# Mutations at a Minibinder Interface on a DUF3168 Domain Protein

Our target is a DUF3168 domain-containing protein from the archaeon *Caldiarchaeum subterraneum*; the sequence shown may be one domain of it. Every structure and every outcome in this talk was computed, not measured at the bench.

Target sequence: MTWLTSLVEQLVQTIRGEAGIPVYVGWRPATTLPMATLQIRNCEITPLDLSANIHLITADVQIDFWHSSAKACDETVEKTLAALEQARGSLGIFFLGVEGLADVGDEKAFRKMLLLRLKTVK

The binder is a three-helix minibinder of 91 residues.

Starting design: NSDDLDEIKDKLLKNLFAALRAIYEIMDEKEALKEAKEEFIKLVNDILEEKSSDSEDEEYMKKELKFFVKIVVKRLDEEAKYLKKEEKKNQ

Predicted starting complex, target first:
């Protein structure tokens, strides 16, 4: 199943390029600021053909952002959403929705958790 | 709005799946992709013809549906190209 790895890498590269911060796959504690992590929370895979070569993918993606100020964190989230919307064509994403955005307590940094739902065909 | 649009996309994908299943039983996979793709495009075009360009909401929906069909058709075309390449390898 190489399409999931490819999707994750493309999302990471898009965010890295536009937000200009380190992005890691999988949750990890913040060791430097700024940074973000990206996780697939859930992935529904539905074959569209009998040979199971074409799939409808519905993914719930969590992106956590750590930054030095609440304003910088908010700006990074906004840049990330804009970047993903602009890259929908090259990513093959025909649906992108924000399911949630929340402040998360952290003693040493400002942290926001962004929950996205996306749909694509692979 | 986005909820209505998502429902339309889901119905279109369900129709595509049903067409692929039904046609695959009676013709080869490459021909089934072509027939199902043509039916999918026709259904989307019928919906697009029903939408007015006088409304910003309907214009947004038309743009999103055109984008959606382009993504799905691109993937169907890639699969057809892959199948053609695999046939050459097996000859």
């Amino acid at each position: 199943m190489t399409w999931l790895t490819s999707l994750v890498e493309q999302l990471v590269q898009t965010i890295r390029g536009e937000a200009g911060i380190p992005v890691y796959v999988g949750w990890r504690p913040a060791t430097t600021l700024p940074m973000a992590t990206l996780q697939i929370r859930n992935c529904e895979i539905t074959p569209l053909d009998l040979s199971a070569n074409i799939h409808l993918i519905t993914a719930d993606v969590q992106i956590d952002f750590w930054h030095s100020s609440a304003k910088a964190c908010d700006e990074t989230v906004e840049k990330t959403l804009a970047a993903l919307e602009q890259a929908r064509g090259s990513l093959g994403i025909f649906f992108l929705g924000v399911e949630g955005l929340a402040d998360v307590g952290d003693e040493k940094a400002f942290r926001k958790m962004l929950l996205l739902r996306l749909k694509t065909v692979k | 709005n986005s909820d209505d649009l998502d429902e339309i996309k889901d119905k279109l994908l369900k129709n595509l799946f049903a067409a692929l299943r039904a046609i695959y039983e009676i013709m080869d996979e490459k021909e089934a992709l072509k027939e199902a793709k043509e039916e999918f495009i026709k259904l989307v075009n019928d919906i697009l013809e029903e939408k007015s360009s006088d409304s910003e909401d309907e214009e947004y929906m038309k743009k999103e549906l055109k984008f959606f069909v382009k993504i799905v058709v691109k993937r169907l075309d890639e699969e057809a190209k892959y199948l053609k390449k695999e046939e050459k390898k097996n000859q």

The target's site mixes greasy and charged surface. Its hydrophobic residues include L48, L50, I54, L56, I93, F94, F95 and V121. Around them lie the basic residues R88, K119 and K122, and the acidic E85 and D49. Binder helices 1 and 3 supplied most of the starting contacts, with E29 reaching in from helix 2. Each mutation was tried on the incumbent, the best design so far.

## D10L + L13A + Y24S + E29V

This step changed three residues on helix 1 and one on helix 2. In the binder, D10 formed a salt bridge with target K119, L13 sat against L56 and F94, Y24 covered L50, and E29 hydrogen-bonded to S51 and N53 despite lying near acidic D49.

Predicted affinity fell sharply, and the starting design remained the incumbent. The model gave no clear placement for the variant. Losing a charge pair and greasy contact together may have hurt, but the four effects can't be separated.

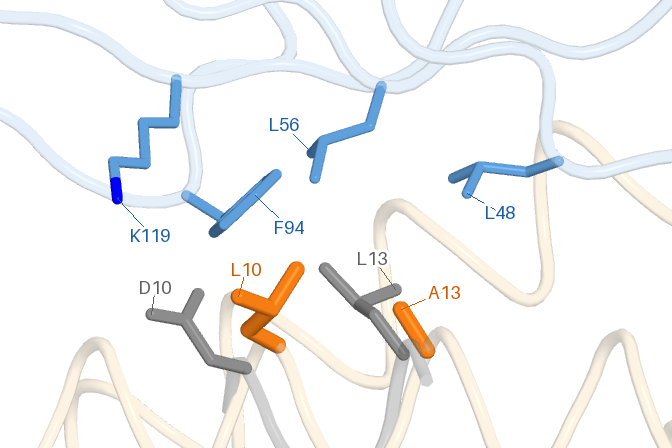
Close-up of the binder mutations L13A and D10L, old side chains gray and new ones orange, with target residues L48, L56, F94 and K119 in blue. These views use one predicted model apiece and draw its polar contacts as dashes; the description keeps to bonds found in a majority of the models.

## K9H

Binder K9, on helix 1, lay against target F94 and hydrogen-bonded to that residue's backbone. It also placed its positive charge near R88, another positive charge.

A large predicted gain followed, and K9H became part of the incumbent. H9 touched both F94 and F95, though the old hydrogen bond was gone. Histidine is aromatic and usually carries less positive charge than lysine, which probably suited two phenylalanines beside an arginine.

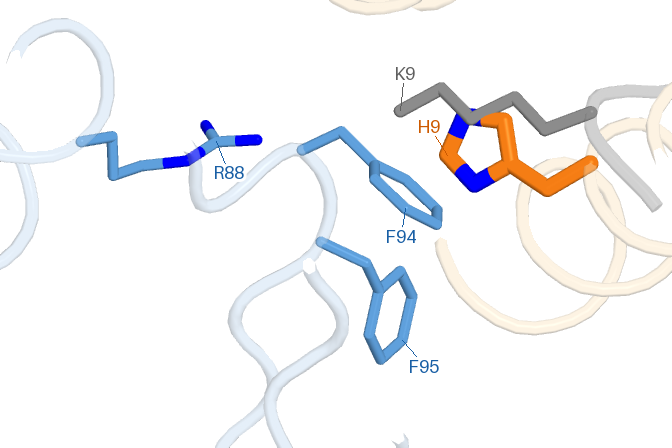
Close-up of K9H with target residues R88, F94 and F95.

## N45E

N45 sat on binder helix 2, with no steady contact to the target. The mutation swapped a neutral polar side chain for an acidic one.

Predicted affinity was essentially unchanged, so the incumbent stayed. E45 made no steady contact either, which fits a position outside the interface.

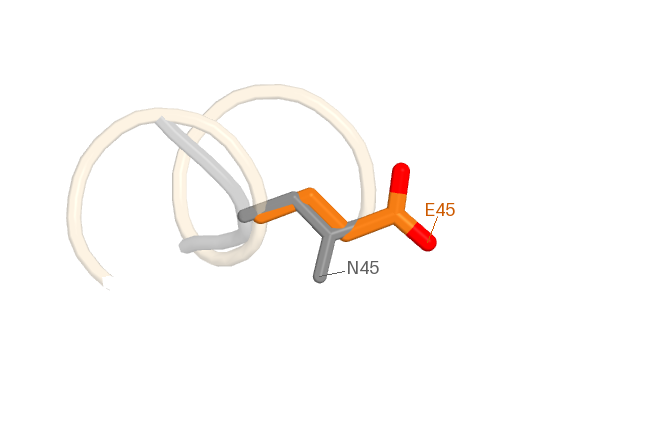
Close-up of N45E, with no target residue close enough to be drawn.

## H9F + E29I + I71V + R75K

Here H9 touched F94 and F95, and E29 hydrogen-bonded to S51. On helix 3, I71 lay against G92 and F94, while R75 hydrogen-bonded to the backbone of N53 and K122 and covered I54, V121 and K122.

The outcome was a large predicted loss; the incumbent was kept. F9 and V71 preserved their predecessors' contacts, but I29 touched nothing steadily and K75 lost both hydrogen bonds. Those lost polar contacts may have contributed, though no single mutation can be blamed.

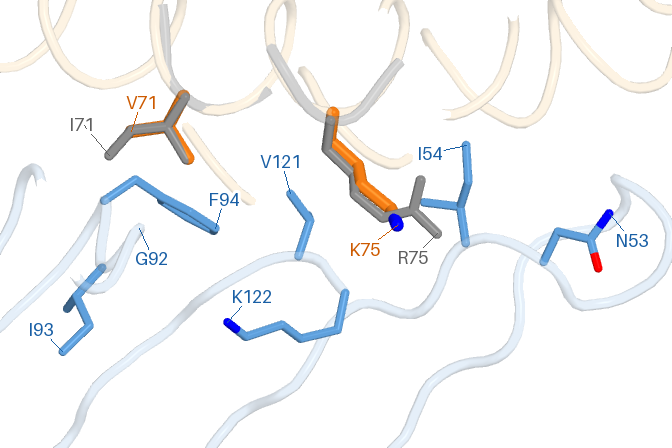
Close-up of R75K and I71V with target residues N53, I54, G92, I93, F94, V121 and K122.

## H9K + F17A + F67K + E79D

This step returned position 9 to lysine and trimmed F17, which had rested on L48 and D49. On helix 3, it replaced F67, which touched R88, G89 and F94, and shortened E79, which hydrogen-bonded to N53 and touched I54.

Predicted affinity dropped a long way, leaving the incumbent in place. No clear pose emerged. Two aromatic side chains had gone and two lysines had arrived near R88's side of the site, a plausible but unseparated cause.

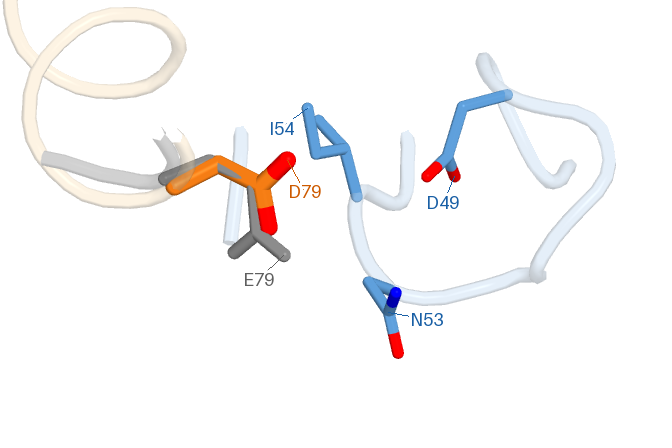
Close-up of E79D, the variant laid onto the earlier design's pose, with target residues D49, N53 and I54.

## A18G

A18, on binder helix 1, had no steady target contact. Glycine removed its small methyl group.

The prediction barely moved, and the incumbent stood. G18 also made no steady contact, so the interface offered little reason for a change.

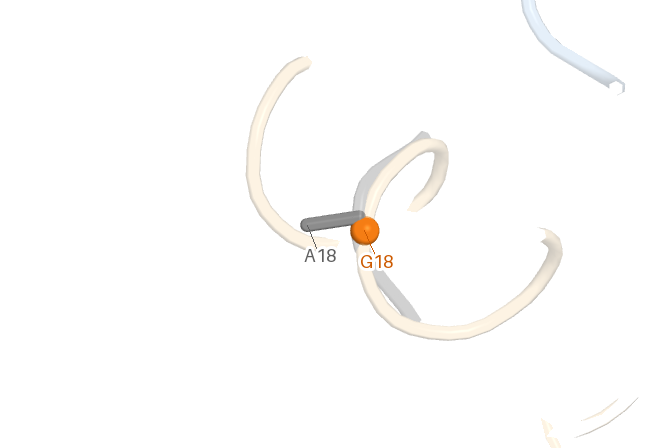
Close-up of A18G, with no target residue close enough to be drawn.

## L13E

L13 sat on helix 1 against target L48, L56 and F94. This single mutation put a charged side chain in that greasy setting.

A large predicted loss resulted, and the incumbent was retained. The model no longer found a convincing pose. The likely reason is polarity: a carboxylate is a poor partner for two leucines and a phenylalanine.

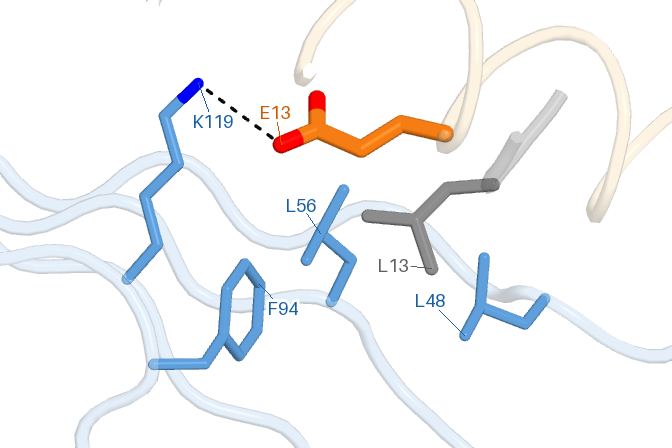
Close-up of L13E with target residues L48, L56, F94 and K119.

## R21K + Y24S + F67I + I71T

On helix 1, R21 and Y24 both touched L50. On helix 3, F67 met R88, G89 and F94, while I71 met G92 and F94. All four side chains changed at once, mostly to smaller ones.

This time predicted affinity rose plainly, and all four mutations entered the incumbent. K21 still covered L50 and T71 still met G92 and F94; I67 kept only F94, and S24 touched nothing steadily. Hydrogen bonds from E29 to S51 and E79 to N53 also disappeared. The contacts don't explain the gain, nor show which mutation earned it.

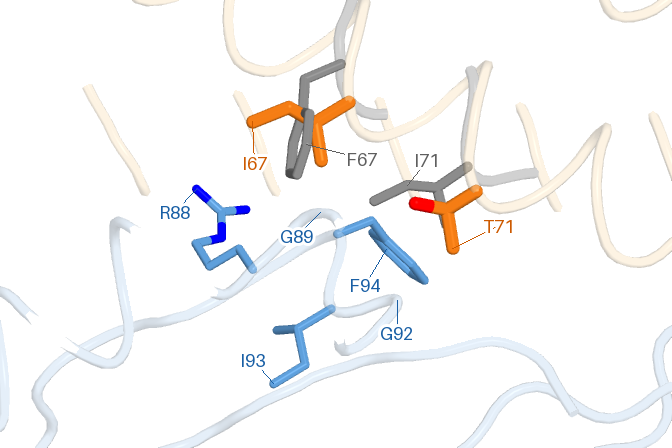
Close-up of F67I and I71T with target residues R88, G89, G92, I93 and F94.

## D10L

D10, on helix 1, no longer held its earlier salt bridge with K119 and had no steady contact in the incumbent. Leucine exchanged its negative charge for a greasy side chain.

There was a clear predicted loss, so D10 stayed. L10 found no steady partner, and nearby L20 lost its contact with D49. Removing an acid from a region near a target lysine may have mattered, but the contacts alone don't settle it.

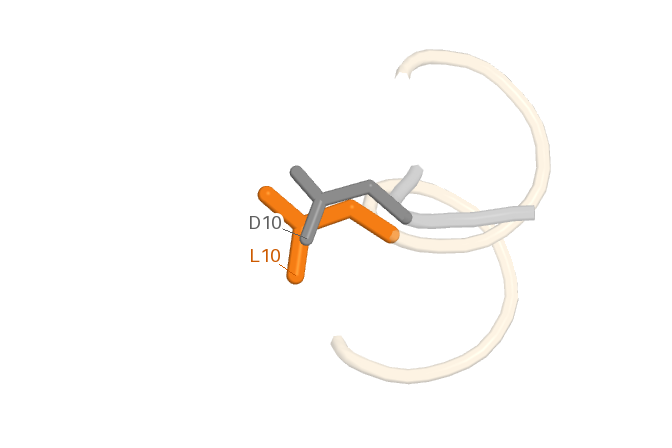
Close-up of D10L, with no target residue close enough to be drawn.

## Y82R

Y82 lay on helix 3 without a steady target contact. Arginine brought a long, positively charged side chain.

Predicted affinity held about level, and the incumbent was unchanged. R82 only grazed N53. Around it, E29's hydrogen bond moved from N53 to S51, while E79 gained one to N53 but came near acidic D49. Those shifts brought no overall benefit.

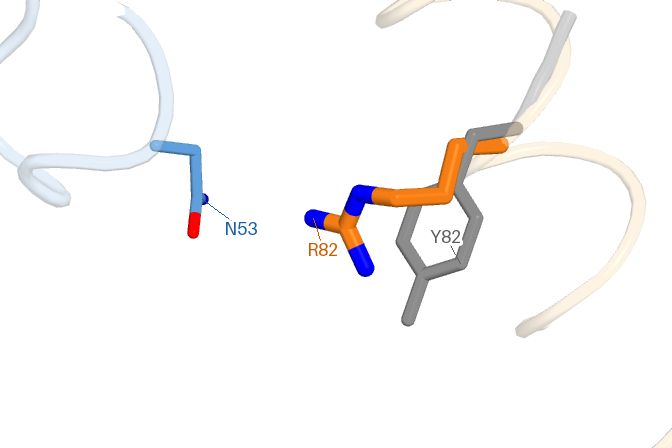
Close-up of Y82R with target residue N53.

## D6E + L13A + E64I + F68W

D6 touched F95 and formed a salt bridge with K119; L13 covered L48 and L56. On helix 3, E64 paired with R88 while lying near acidic E85, and F68 rested on F94.

The step brought a steep predicted loss, and the incumbent survived it. No reliable pose was available. E64I removed a charge that had paired with R88, and L13A removed greasy bulk; either could have contributed.

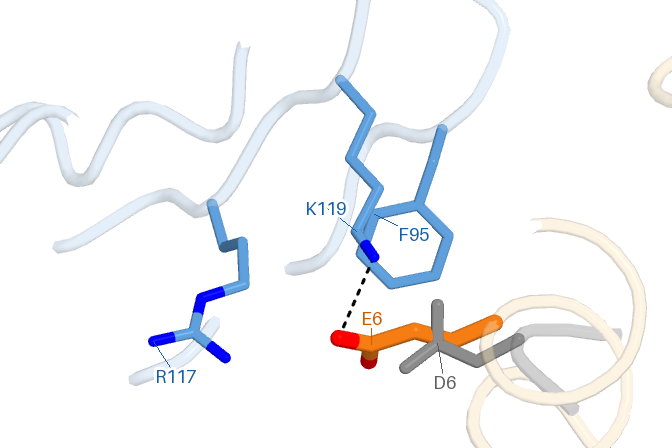
Close-up of D6E with target residues F95, R117 and K119.

## T71I

T71, on helix 3, touched G92 and F94. This mutation restored the isoleucine of the starting design.

The predicted change was negligible, so T71 stayed in the incumbent. I71 added contact with I93, but I67 lost its contact with F94. One greasy contact may simply have offset another.

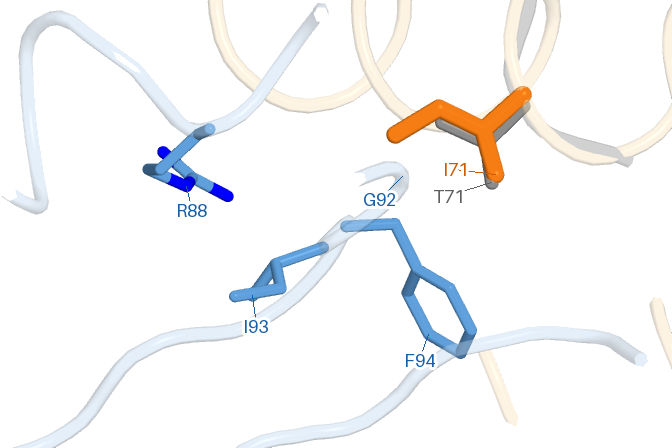
Close-up of T71I with target residues R88, G92, I93 and F94.

## D6V + E29N + I67W + R75N

This step removed the charge of D6, which paired with K119, and of E29, which hydrogen-bonded to N53. It enlarged I67, which met F94, and shortened R75, which held the backbone of N53 and K122.

Predicted affinity collapsed, and the incumbent was kept. The model offered no dependable pose. Losing charged and long polar side chains is a reasonable suspect, but the tryptophan arrived with them.

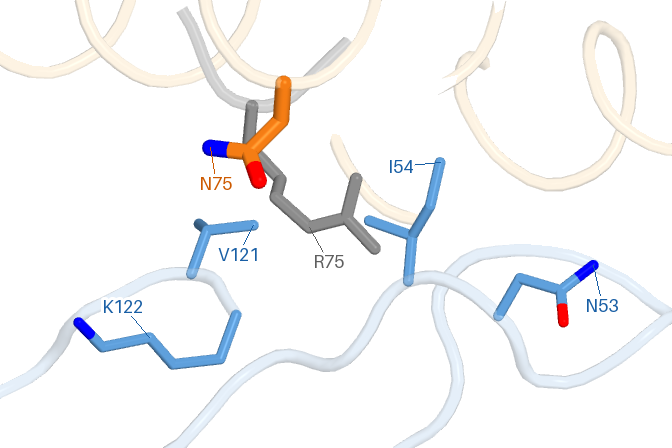
Close-up of R75N, the variant laid onto the earlier design's pose, with target residues N53, I54, V121 and K122.

## T71F

Position 71 came up again, with T71 still touching G92 and F94. Phenylalanine made the side chain much larger.

The result was a plain predicted loss, and threonine remained. F71 reached G89, G92, I93 and F94, yet I67 lost F94. Extra contact did not mean a better prediction; the ring may have been too bulky here.

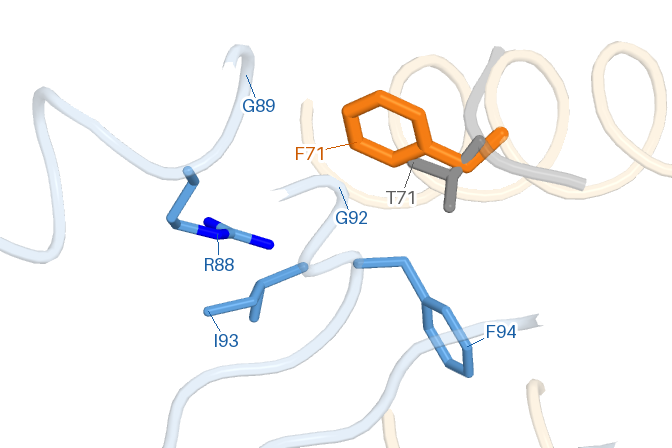
Close-up of T71F with target residues R88, G89, G92, I93 and F94.

## H9Q + F17Y + V72A + R75L

H9 covered F94 and F95, F17 met L48 and D49, and V72 only grazed V121. R75 hydrogen-bonded to the backbone of N53 and K122.

A severe predicted loss left the incumbent standing, with no clear variant pose. Glutamine lacks histidine's aromatic ring, and leucine cannot replace arginine's hydrogen bonds. Both are likely contributors, neither proven.

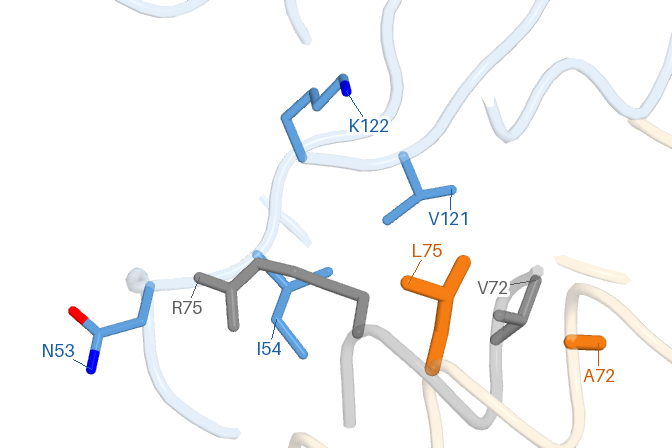
Close-up of R75L and V72A with target residues N53, I54, V121 and K122.

## D6T + F17N + E64G + R75A

Four contact residues changed: D6, paired with K119; F17, against L48 and D49; E64, paired with R88; and R75, bound to the backbone of N53 and K122.

Predicted affinity fell heavily, so none was adopted. Again the pose was unclear. The step removed three charges and an aromatic ring, which probably weakened the interface jointly.

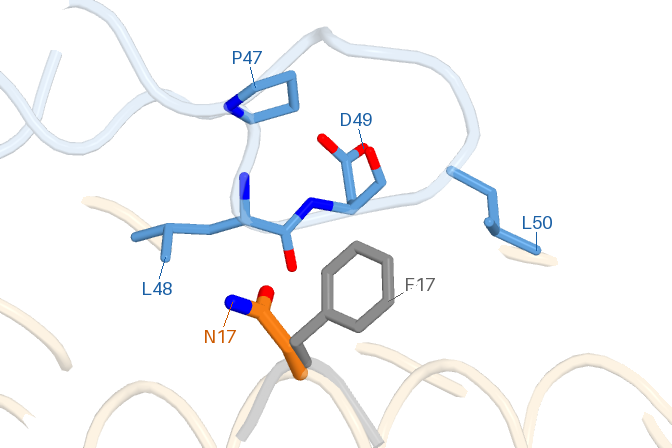
Close-up of F17N, the variant laid onto the earlier design's pose, with target residues P47, L48, D49 and L50.

## E79D

Now E79D stood alone. In the incumbent, E79 touched I54 from helix 3. Aspartate kept the charge on a shorter side chain.

Even so, the predicted loss was large, and E79 stayed. D79 still met I54, and E29 gained a hydrogen bond to S51, but D6 lost F95 and I67 lost F94. The shorter reach may have unsettled the fit, though these contacts don't fully explain the size of the drop.

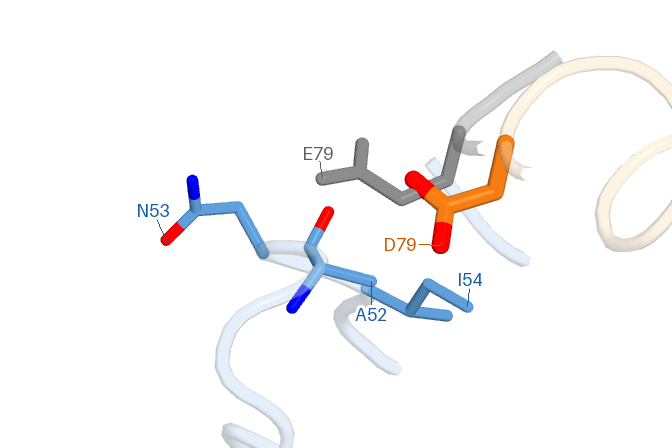
Close-up of E79D with target residues A52, N53 and I54.

## L13A + K21R + T71I + R75K

L13 covered L48 and L56, K21 covered L50, T71 met G92 and F94, and R75 combined backbone hydrogen bonds with contact to I54, V121 and K122.

The step ended in a large predicted loss, and the incumbent held. A13 only grazed the leucines, and K75 lost both hydrogen bonds and I54. R21 and I71 kept their contacts. New salt bridges from D6 to R117 and D10 to K119 did not compensate. Less greasy bulk at 13 and weaker polar contact at 75 are likely causes, still unseparated.

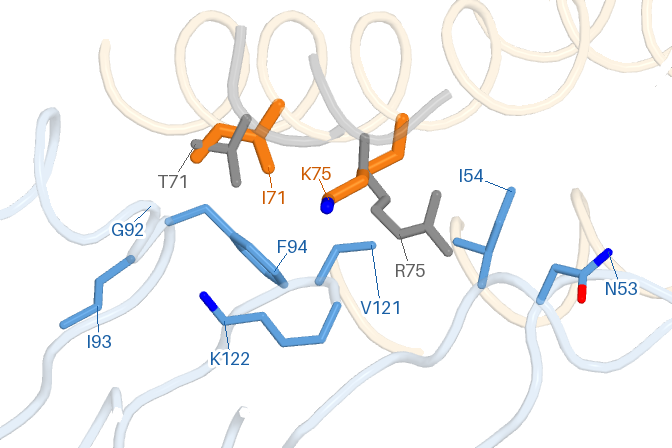
Close-up of R75K and T71I with target residues N53, I54, G92, I93, F94, V121 and K122.

## The Final Design

The last incumbent carried K9H, R21K, Y24S, F67I and I71T, with a predicted affinity far above the starting design's.

Final design: NSDDLDEIHDKLLKNLFAALKAISEIMDEKEALKEAKEEFIKLVNDILEEKSSDSEDEEYMKKELKIFVKTVVKRLDEEAKYLKKEEKKNQ

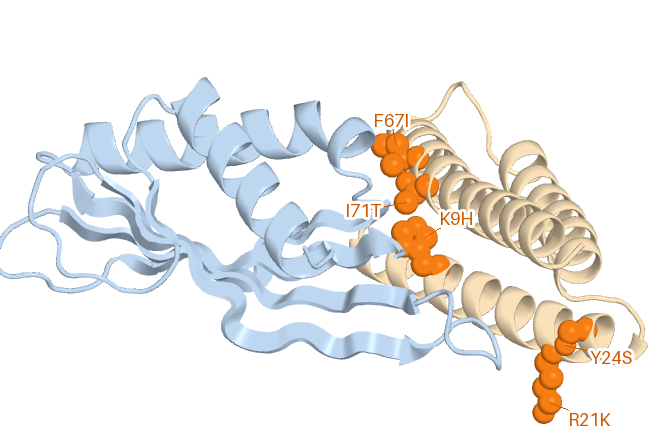
The whole final complex, target pale blue and binder pale orange, with side chains that differ from the start shown as orange spheres.

## What This Target Wants from a Binder

The predictions favor a greasy side chain at binder position 13, facing L48 and L56: glutamate failed alone, and alanine appeared only in losing combinations. Position 9 favored histidine over lysine beside F94 and F95; phenylalanine and glutamine lost only in company, so they remain unresolved.

At position 71, threonine and isoleucine were nearly equivalent, while phenylalanine was worse. Position 67 tolerated isoleucine within a winning group, so filling every space with a large ring is not a safe rule.

Among charged positions, keep E79 at full length and D10 acidic; both have support from single mutations. Arginine at 75 looks valuable for its backbone hydrogen bonds, and D6 and E64 for pairing with K119 and R88, but their replacements were tested only in groups. The same caution covers F17 and E29.

Avoid putting charge into the leucine patch, and don't judge a mutation by added contact alone. Away from the interface, positions 18 and 45 appeared tolerant of the changes tried.